The surface this nanobody covered on its target, a DNA-packaging protein from Oscillospiraceae, was largely helical, with aliphatic side chains lying beside charged ones. All structures were computed, and every change in binding reflects a model's assessment of the interface rather than a measurement.

Target sequence: MLTVQDLRAYLRLTSDKLDQEIQDTMDAAKLDLASAGMNDVDNALVDMAIKLYARWKFNYADKADQYRRDYQELKAALALVYPQGEEDQNV

Starting nanobody: QVQLVESGGGLVQAGGSLRLSCAASGSISSMLLIGWYRQAPGKQRELVAAIRSKGKPNYADSVKGRFTLSRDNAKNTVYLQMNSLKPEDTAVYYCNVLLSLMYWGQGTQVTVSS

Structure prediction before any mutation:
Amino acid sequence: MLTVQDLRAYLRLTSDKLDQEIQDTMDAAKLDLASAGMNDVDNALVDMAIKLYARWKFNYADKADQYRRDYQELKAALALVYPQGEEDQNV
Amino acid sequence: QVQLVESGGGLVQAGGSLRLSCAASGSISSMLLIGWYRQAPGKQRELVAAIRSKGKPNYADSVKGRFTLSRDNAKNTVYLQMNSLKPEDTAVYYCNVLLSLMYWGQGTQVTVSS
């Protein structure tokens, strides 16, 4: 399970001063992925999507546009490889 | 860290076939997700086909039944066999892999004339 501490390290932040913002970012990513049919957050591919989303939102290495594009492309690929027609319901 | 090189694009008449290759500088057996995308002039890039490390290939509806994604782990190469090509398939085709990051190739042009 991906944690705030994992994302802090992935963003190369050394203090916990932004942990609430990191948590909010994780929650937003999970919500966006769920709307695309990705309801299994313990999936390594979903974890990678959340990491890309966080790098986008934190403008990691001044490359937010690259991470935004990568996030959107990975989200589309996840929707394709995890078909959602029979079991995914947006409630 | 991972470099991808696409090849096999070109000009082909409608109804024809092409086989695209994507050579990876690293082991493709360790990659979480491998995909092919395409971008036509003036359009957004779209997903064409993708495969999880242990899954079967999956295809966009627009190419299902015509395109086949495959891989050769020994050669670290991913293929896209494109049959029954249509002018609407004209685009730059990109391969993409997910490992610790998403890595993209530079693309190969496919042009389908009527």
């Amino acid at each position: 399970m991906l944690t705030v501490q994992d994302l802090r390290a992935y963003l190369r932040l050394t203090s916990d001063k932004l942990d609430q913002e990191i948590q909010d970012t994780m929650d937003a990513a999970k919500l966006d992925l769920a709307s695309a049919g990705m309801n299994d957050v313990d999936n390594a591919l979903v974890d990678m999507a959340i990491k890309l989303y966080a790098r986008w939102k934190f403008n990691y290495a001044d490359k937010a546009d690259q991470y935004r594009r990568d996030y959107q492309e990975l989200k589309a690929a996840l929707a394709l490889v995890y078909p959602q027609g029979e079991e995914d319901q947006n409630v | 860290q991972v470099q991808l090189v696409e090849s096999g694009g070109g000009l082909v008449q409608a109804g024809g076939s092409l086989r695209l290759s994507c050579a990876a500088s690293g082991s493709i057996s360790s990659m979480l997700l491998i995909g092919w995308y395409r971008q036509a002039p003036g359009k957004q890039r779209e997903l064409v086909a993708a495969i999880r490390s242990k899954g079967k290939p999956n295809y966009a509806d627009s190419v299902k039944g015509r395109f086949t994604l495959s891989r050769d782990n020994a050669k670290n190469t991913v293929y896209l066999q494109m049959n029954s090509l249509k002018p609407e398939d004209t685009a730059v085709y990109y391969c993409n892999v997910l490992l610790s990051l998403m890595y993209w190739g530079q693309g190969t042009q496919v042009t389908v004339s009527s």

Numbering runs sequentially along each chain, without an antibody scheme. Initially, the binder's CDR1 lay against target Leu45 and Val81, CDR2 against Leu45 and Leu80 to Tyr82, and CDR3 against Met48, Leu52, Asp70 and Leu74. Each round mutated the incumbent, the best design so far.

## Round 1

Pairing p.Leu32Tyr in CDR1 with p.Ile51Leu in CDR2 left predicted affinity about level with the incumbent's. The tyrosine kept leucine's contact with target Leu45 and reached Ala44, while position 51 only grazed target Val81 either way. Neither mutation was kept.

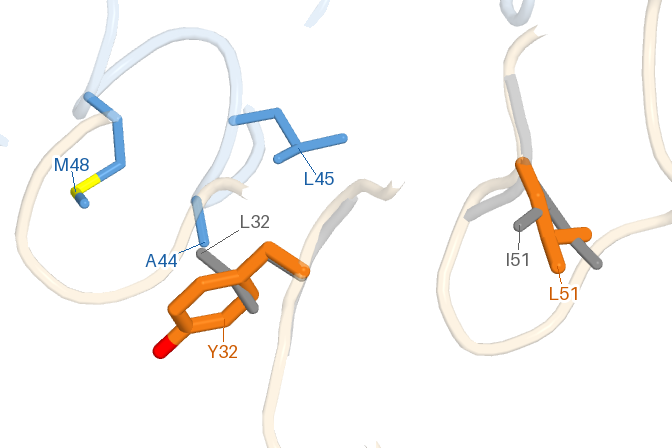
The p.Leu32Tyr and p.Ile51Leu sites with target Ala44, Leu45 and Met48; in close-ups, old side chains are gray, new ones orange and target residues blue. Each close-up shows one of several predicted models, with close polar atoms joined by dashes; the text follows the consensus of the predictions, so the two can differ.

## Round 2

Under p.Asn58Phe in CDR2 and p.Met102Leu in CDR3, the modelled interface became weaker. Asn58 had rested on target Leu80 and Val81, and Met102 on Leu52, Asp70 and Leu74. The variant could not be placed reliably, so neither mutation could be singled out, and both were dropped.

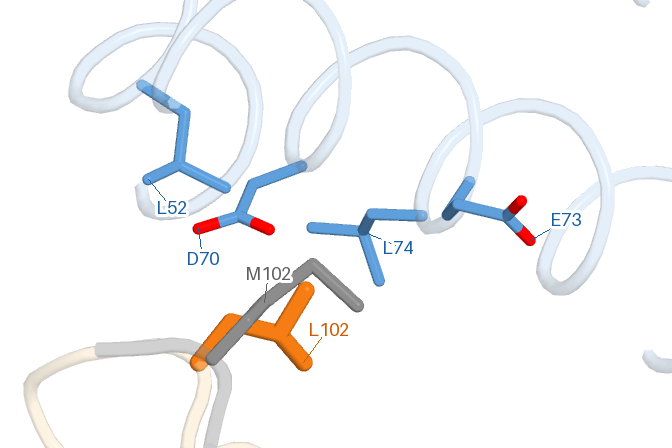
The p.Met102Leu site with target Leu52, Asp70, Glu73 and Leu74.

## Round 3

With p.Ser100Asp in CDR3, predicted binding rose. Serine had only brushed target Tyr10 and Met48; aspartate hydrogen-bonded to Tyr10 through its backbone, and binder Leu33 gained contact with target Leu45. Since that bond did not use the carboxylate, the benefit may have come through loop positioning. This became the incumbent.

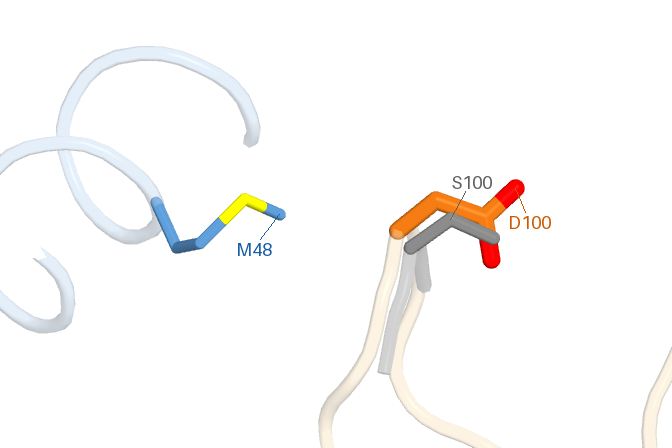
The p.Ser100Asp site with target Met48.

## Round 4

Predicted affinity for p.Ser53Gln in CDR2 stayed close to the incumbent's. Neither serine nor the longer glutamine engaged the target consistently, and the mutation was set aside.

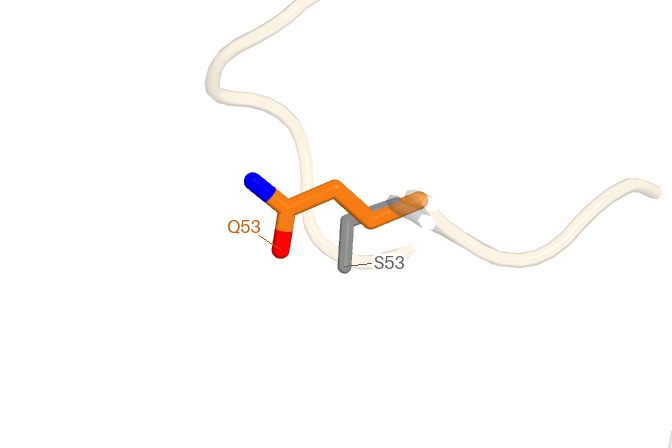
The p.Ser53Gln site, with no target residue near enough to draw.

## Round 5

Under p.Ser53Gln together with p.Tyr59Met, both in CDR2, the computed interface became stronger. Gln53 again found no stable partner, and Met59, like the tyrosine, merely skimmed target Leu80. Gln53 alone had been neutral, which pointed to Met59 or the combination, though the contacts offered no explanation. Both were carried forward.

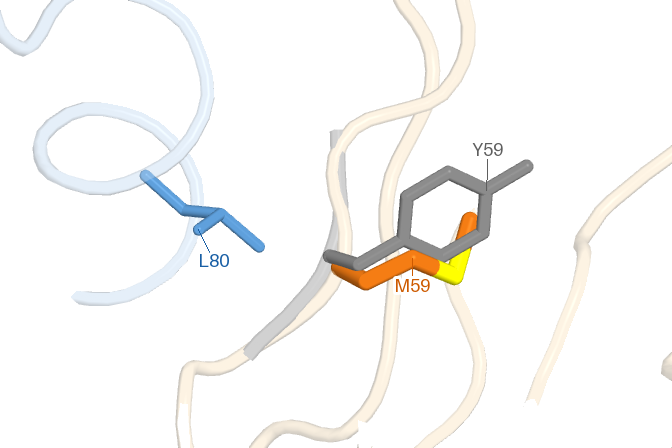
The p.Tyr59Met site with target Leu80.

## Round 6

With p.Leu32Phe in CDR1, binding held steady in the model. The ring added target Ala44 to the existing Leu45 contact, but binder Leu33 lost its hold on Leu45. As with tyrosine, extra aromatic surface apparently bought nothing overall, and Leu32 stayed.

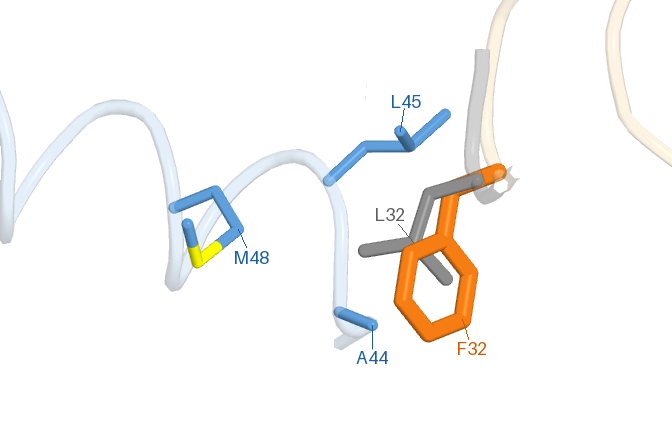
The p.Leu32Phe site with target Ala44, Leu45 and Met48.

## Round 7

The CDR3 mutation p.Leu101Glu brought a large improvement in predicted affinity. Leucine had sat loosely near target Tyr10, Met48, Arg55 and Tyr67. Glutamate formed a salt bridge with Arg55 and a hydrogen bond with Tyr67, while binder Met102 shifted from target Leu52 to Glu73. A carboxylate evidently suited this spot, where a positive charge and a hydroxyl offered partners that leucine could not use. Glu101 joined the incumbent.

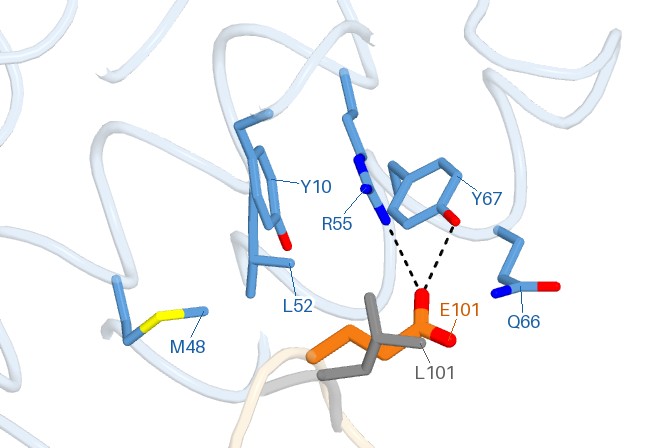
The p.Leu101Glu site with target Tyr10, Met48, Leu52, Arg55, Gln66 and Tyr67.

## Round 8

Under p.Leu33Phe in CDR1, the predicted interface weakened. Phenylalanine retained target Leu45 and reached Ala77, but binder Met102 came off target Glu73. The rigid ring may have disturbed the neighbouring fit, so Leu33 remained.

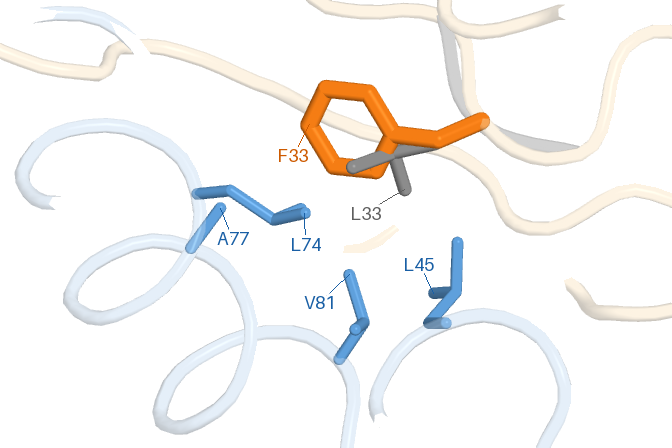
The p.Leu33Phe site with target Leu45, Leu74, Ala77 and Val81.

## Round 9

With p.Asn58Arg in CDR2, modelled binding was essentially unchanged. Arginine preserved the packing against target Leu80 and Val81 and extended to Pro83, without forming a salt bridge. Binder Met102 traded target Glu73 for Leu52. Asn58 was retained.

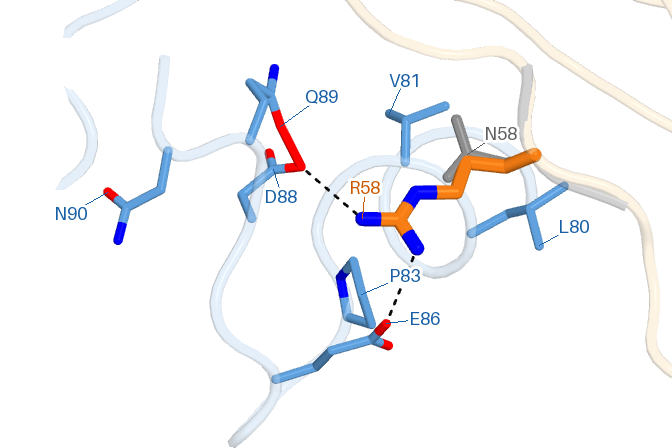
The p.Asn58Arg site with target Leu80, Val81, Pro83 and the more C-terminal residues nearby.

## Round 10

Combining p.Asn58Ser in CDR2 with p.Leu98Lys in CDR3 caused a steep decline in predicted affinity. Serine still met target Leu80 and Val81, while lysine added Leu45 to leucine's partners, Met48 and Leu74. However, binder Arg52 left Leu45, and both the Asp100 bond to target Tyr10 and the Glu101 salt bridge disappeared. A charge among hydrophobic side chains was the likelier culprit, although the pairing prevented proof. Both were discarded.

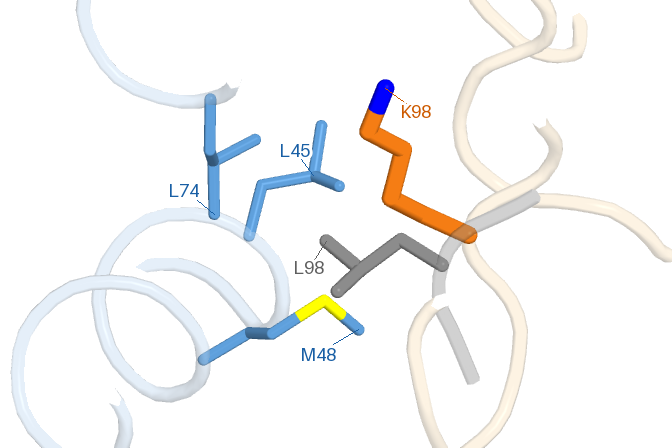
The p.Leu98Lys site with target Leu45, Met48 and Leu74.

## Round 11

Under p.Met102Gly in CDR3, the computed interface became far weaker. Methionine had lain across target Asp70, Glu73 and Leu74; with glycine, no dependable binding arrangement emerged. Removing the side chain probably cost packing and loosened the loop. Met102 stayed.

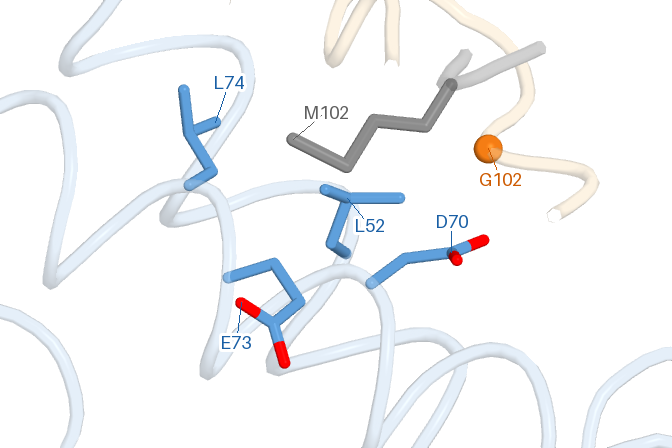
The p.Met102Gly site with target Leu52, Asp70, Glu73 and Leu74.

## Round 12

With p.Asn58Tyr, predicted binding held steady. Tyrosine covered target Leu80 and Val81 as asparagine had. Binder Leu32 replaced Leu33 against target Leu45, and Tyr37 lost its hydrogen bond and Met102 its packing with target Glu73, at no evident net cost. Position 58 seemed tolerant of bulk, but the incumbent stood.

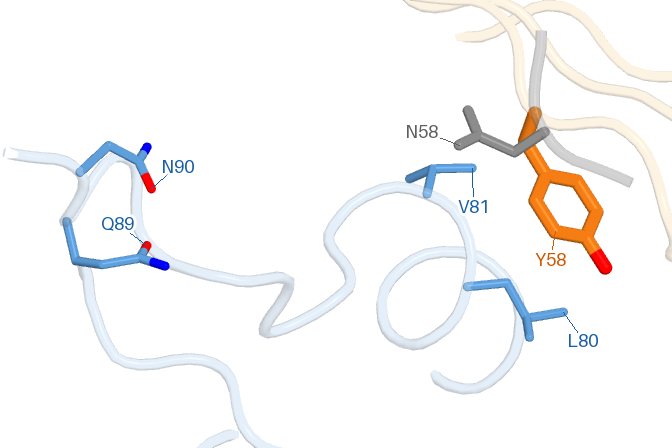
The p.Asn58Tyr site with target Leu80, Val81, Gln89 and Asn90.

## Round 13

Predicted affinity for p.Lys56Tyr in CDR2 roughly matched the incumbent's. Neither side chain made lasting contact with the target, which probably explained why exchanging a charge for a ring mattered so little. Lys56 remained.

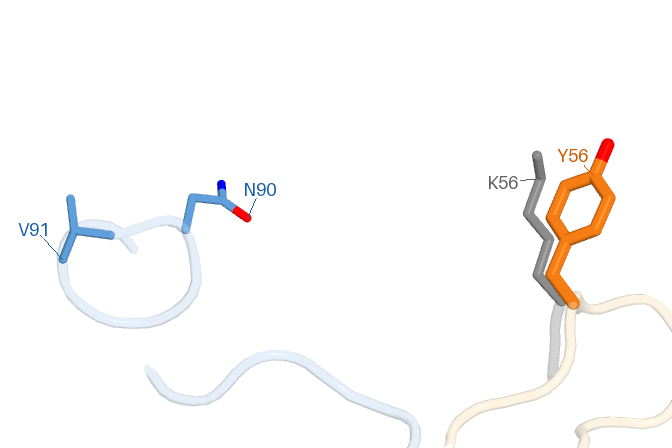
The p.Lys56Tyr site with target Asn90 and Val91.

## Round 14

Under p.Asp100Val in CDR3, the modelled interface became much weaker. The backbone bond to target Tyr10 survived, and binder Met102 gained target Leu52, so the contacts did not account for the loss. A branched, nonpolar residue may have suited this loop less well than aspartate, which was kept.

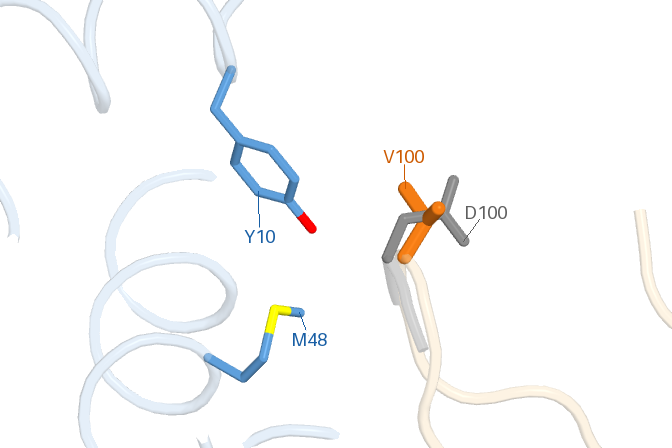
The p.Asp100Val site with target Tyr10 and Met48.

## Round 15

With p.Leu33Gln in CDR1 and p.Lys56Arg in CDR2, predicted binding dropped sharply. Where leucine had packed against target Leu45, glutamine only glanced off Leu45, Leu74 and Ala77; position 56 remained unengaged. Binder Asn58 also lost target Leu80, and Met102 moved from Glu73 to Leu52. An amide on a nonpolar patch seemed the more plausible cause, but it was not tested alone. Neither mutation was kept.

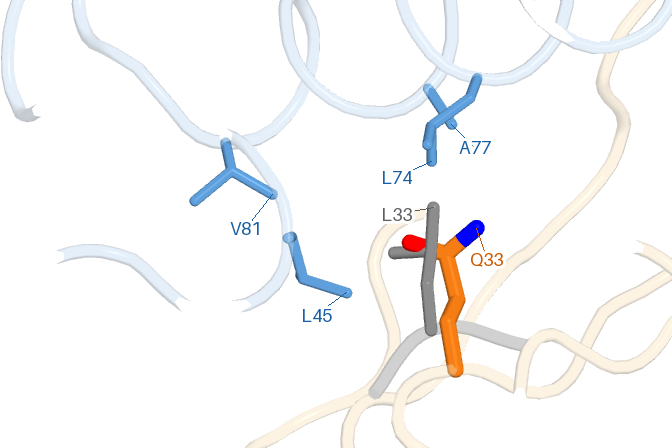
The p.Leu33Gln site with target Leu45, Leu74, Ala77 and Val81.

## Round 16

The CDR3 mutation p.Leu98Val lowered predicted affinity. The shorter valine kept target Met48 but exchanged Leu74 for Leu45. Binder Asp100 and Glu101 lost their hydrogen bonds to target Tyr10 and Tyr67, respectively. Hydrophobicity alone was apparently insufficient, and leucine's shape may have positioned the loop. Leu98 stayed.

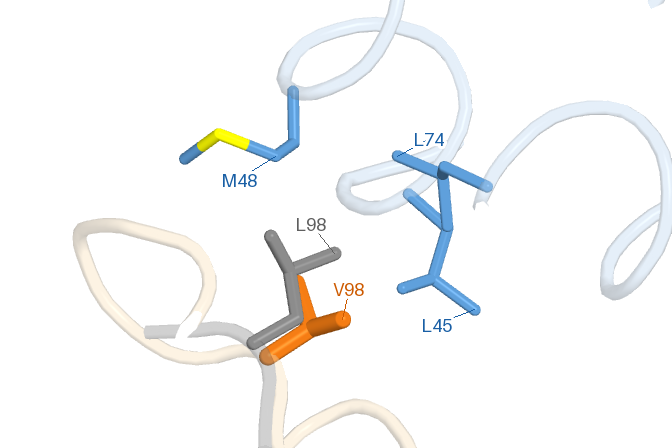
The p.Leu98Val site with target Leu45, Met48 and Leu74.

## Round 17

Under p.Leu32Ile in CDR1 and p.Leu98Phe in CDR3, the predicted interface became far weaker. Position 32 moved from target Ala44 to Leu45, and Phe98 kept Met48 but swapped Leu74 for Leu45. Binder Arg52 left Leu45, and the Asp100 hydrogen bond and Glu101 salt bridge vanished. These were the losses seen with Lys98, implicating position 98 without isolating it. Both were dropped.

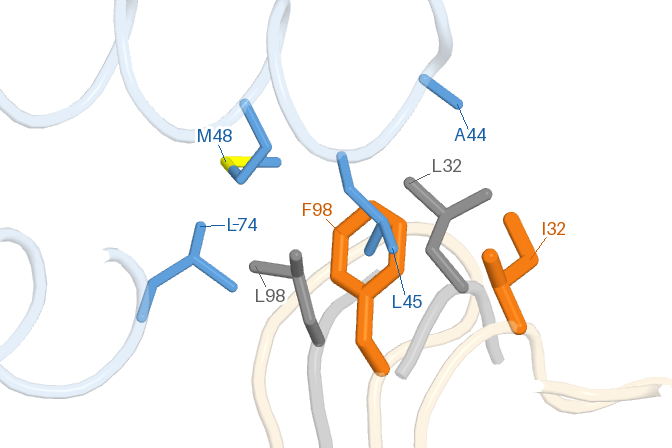
The p.Leu32Ile and p.Leu98Phe sites with target Ala44, Leu45, Met48 and Leu74.

## What the target wanted

The best design came from round 7. It carried p.Ser53Gln, p.Tyr59Met, p.Ser100Asp and p.Leu101Glu, and was predicted to bind far better than the starting nanobody, with a confidently modelled interface.

Final nanobody: QVQLVESGGGLVQAGGSLRLSCAASGSISSMLLIGWYRQAPGKQRELVAAIRQKGKPNMADSVKGRFTLSRDNAKNTVYLQMNSLKPEDTAVYYCNVLLDEMYWGQGTQVTVSS

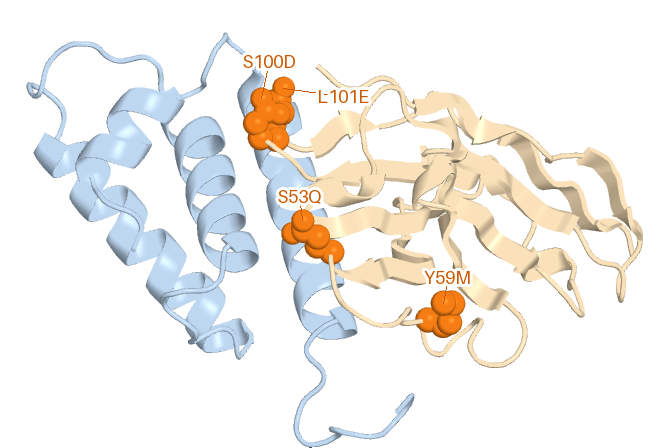
The final complex, with the target pale blue, the binder pale orange and the mutated side chains as orange spheres.

The predictions favored a CDR3 combining acidic residues with closely fitted hydrophobic ones: Glu101 facing target Arg55 and Tyr67, Asp100 beside Tyr10, Leu98 against Met48 and Leu74, and Met102 across Asp70, Glu73 and Leu74. In CDR1, they favored an aliphatic Leu33 against target Leu45. Binder Tyr37, Leu47, Arg52 and Trp104 also supported the interface, along the target from Asp70 to Tyr82, but were never varied.

Larger side chains at binder positions 32, 56 and 58 could be tolerated without predicted benefit, while Gln53 with Met59 helped for reasons that remained unclear. The predictions argued against valine at 100, glycine at 102, and replacing leucine at 33 or 98, though some of that evidence came from paired mutations. Above all, they favored preserving the CDR3 fit that brought a carboxylate to the target's Arg55.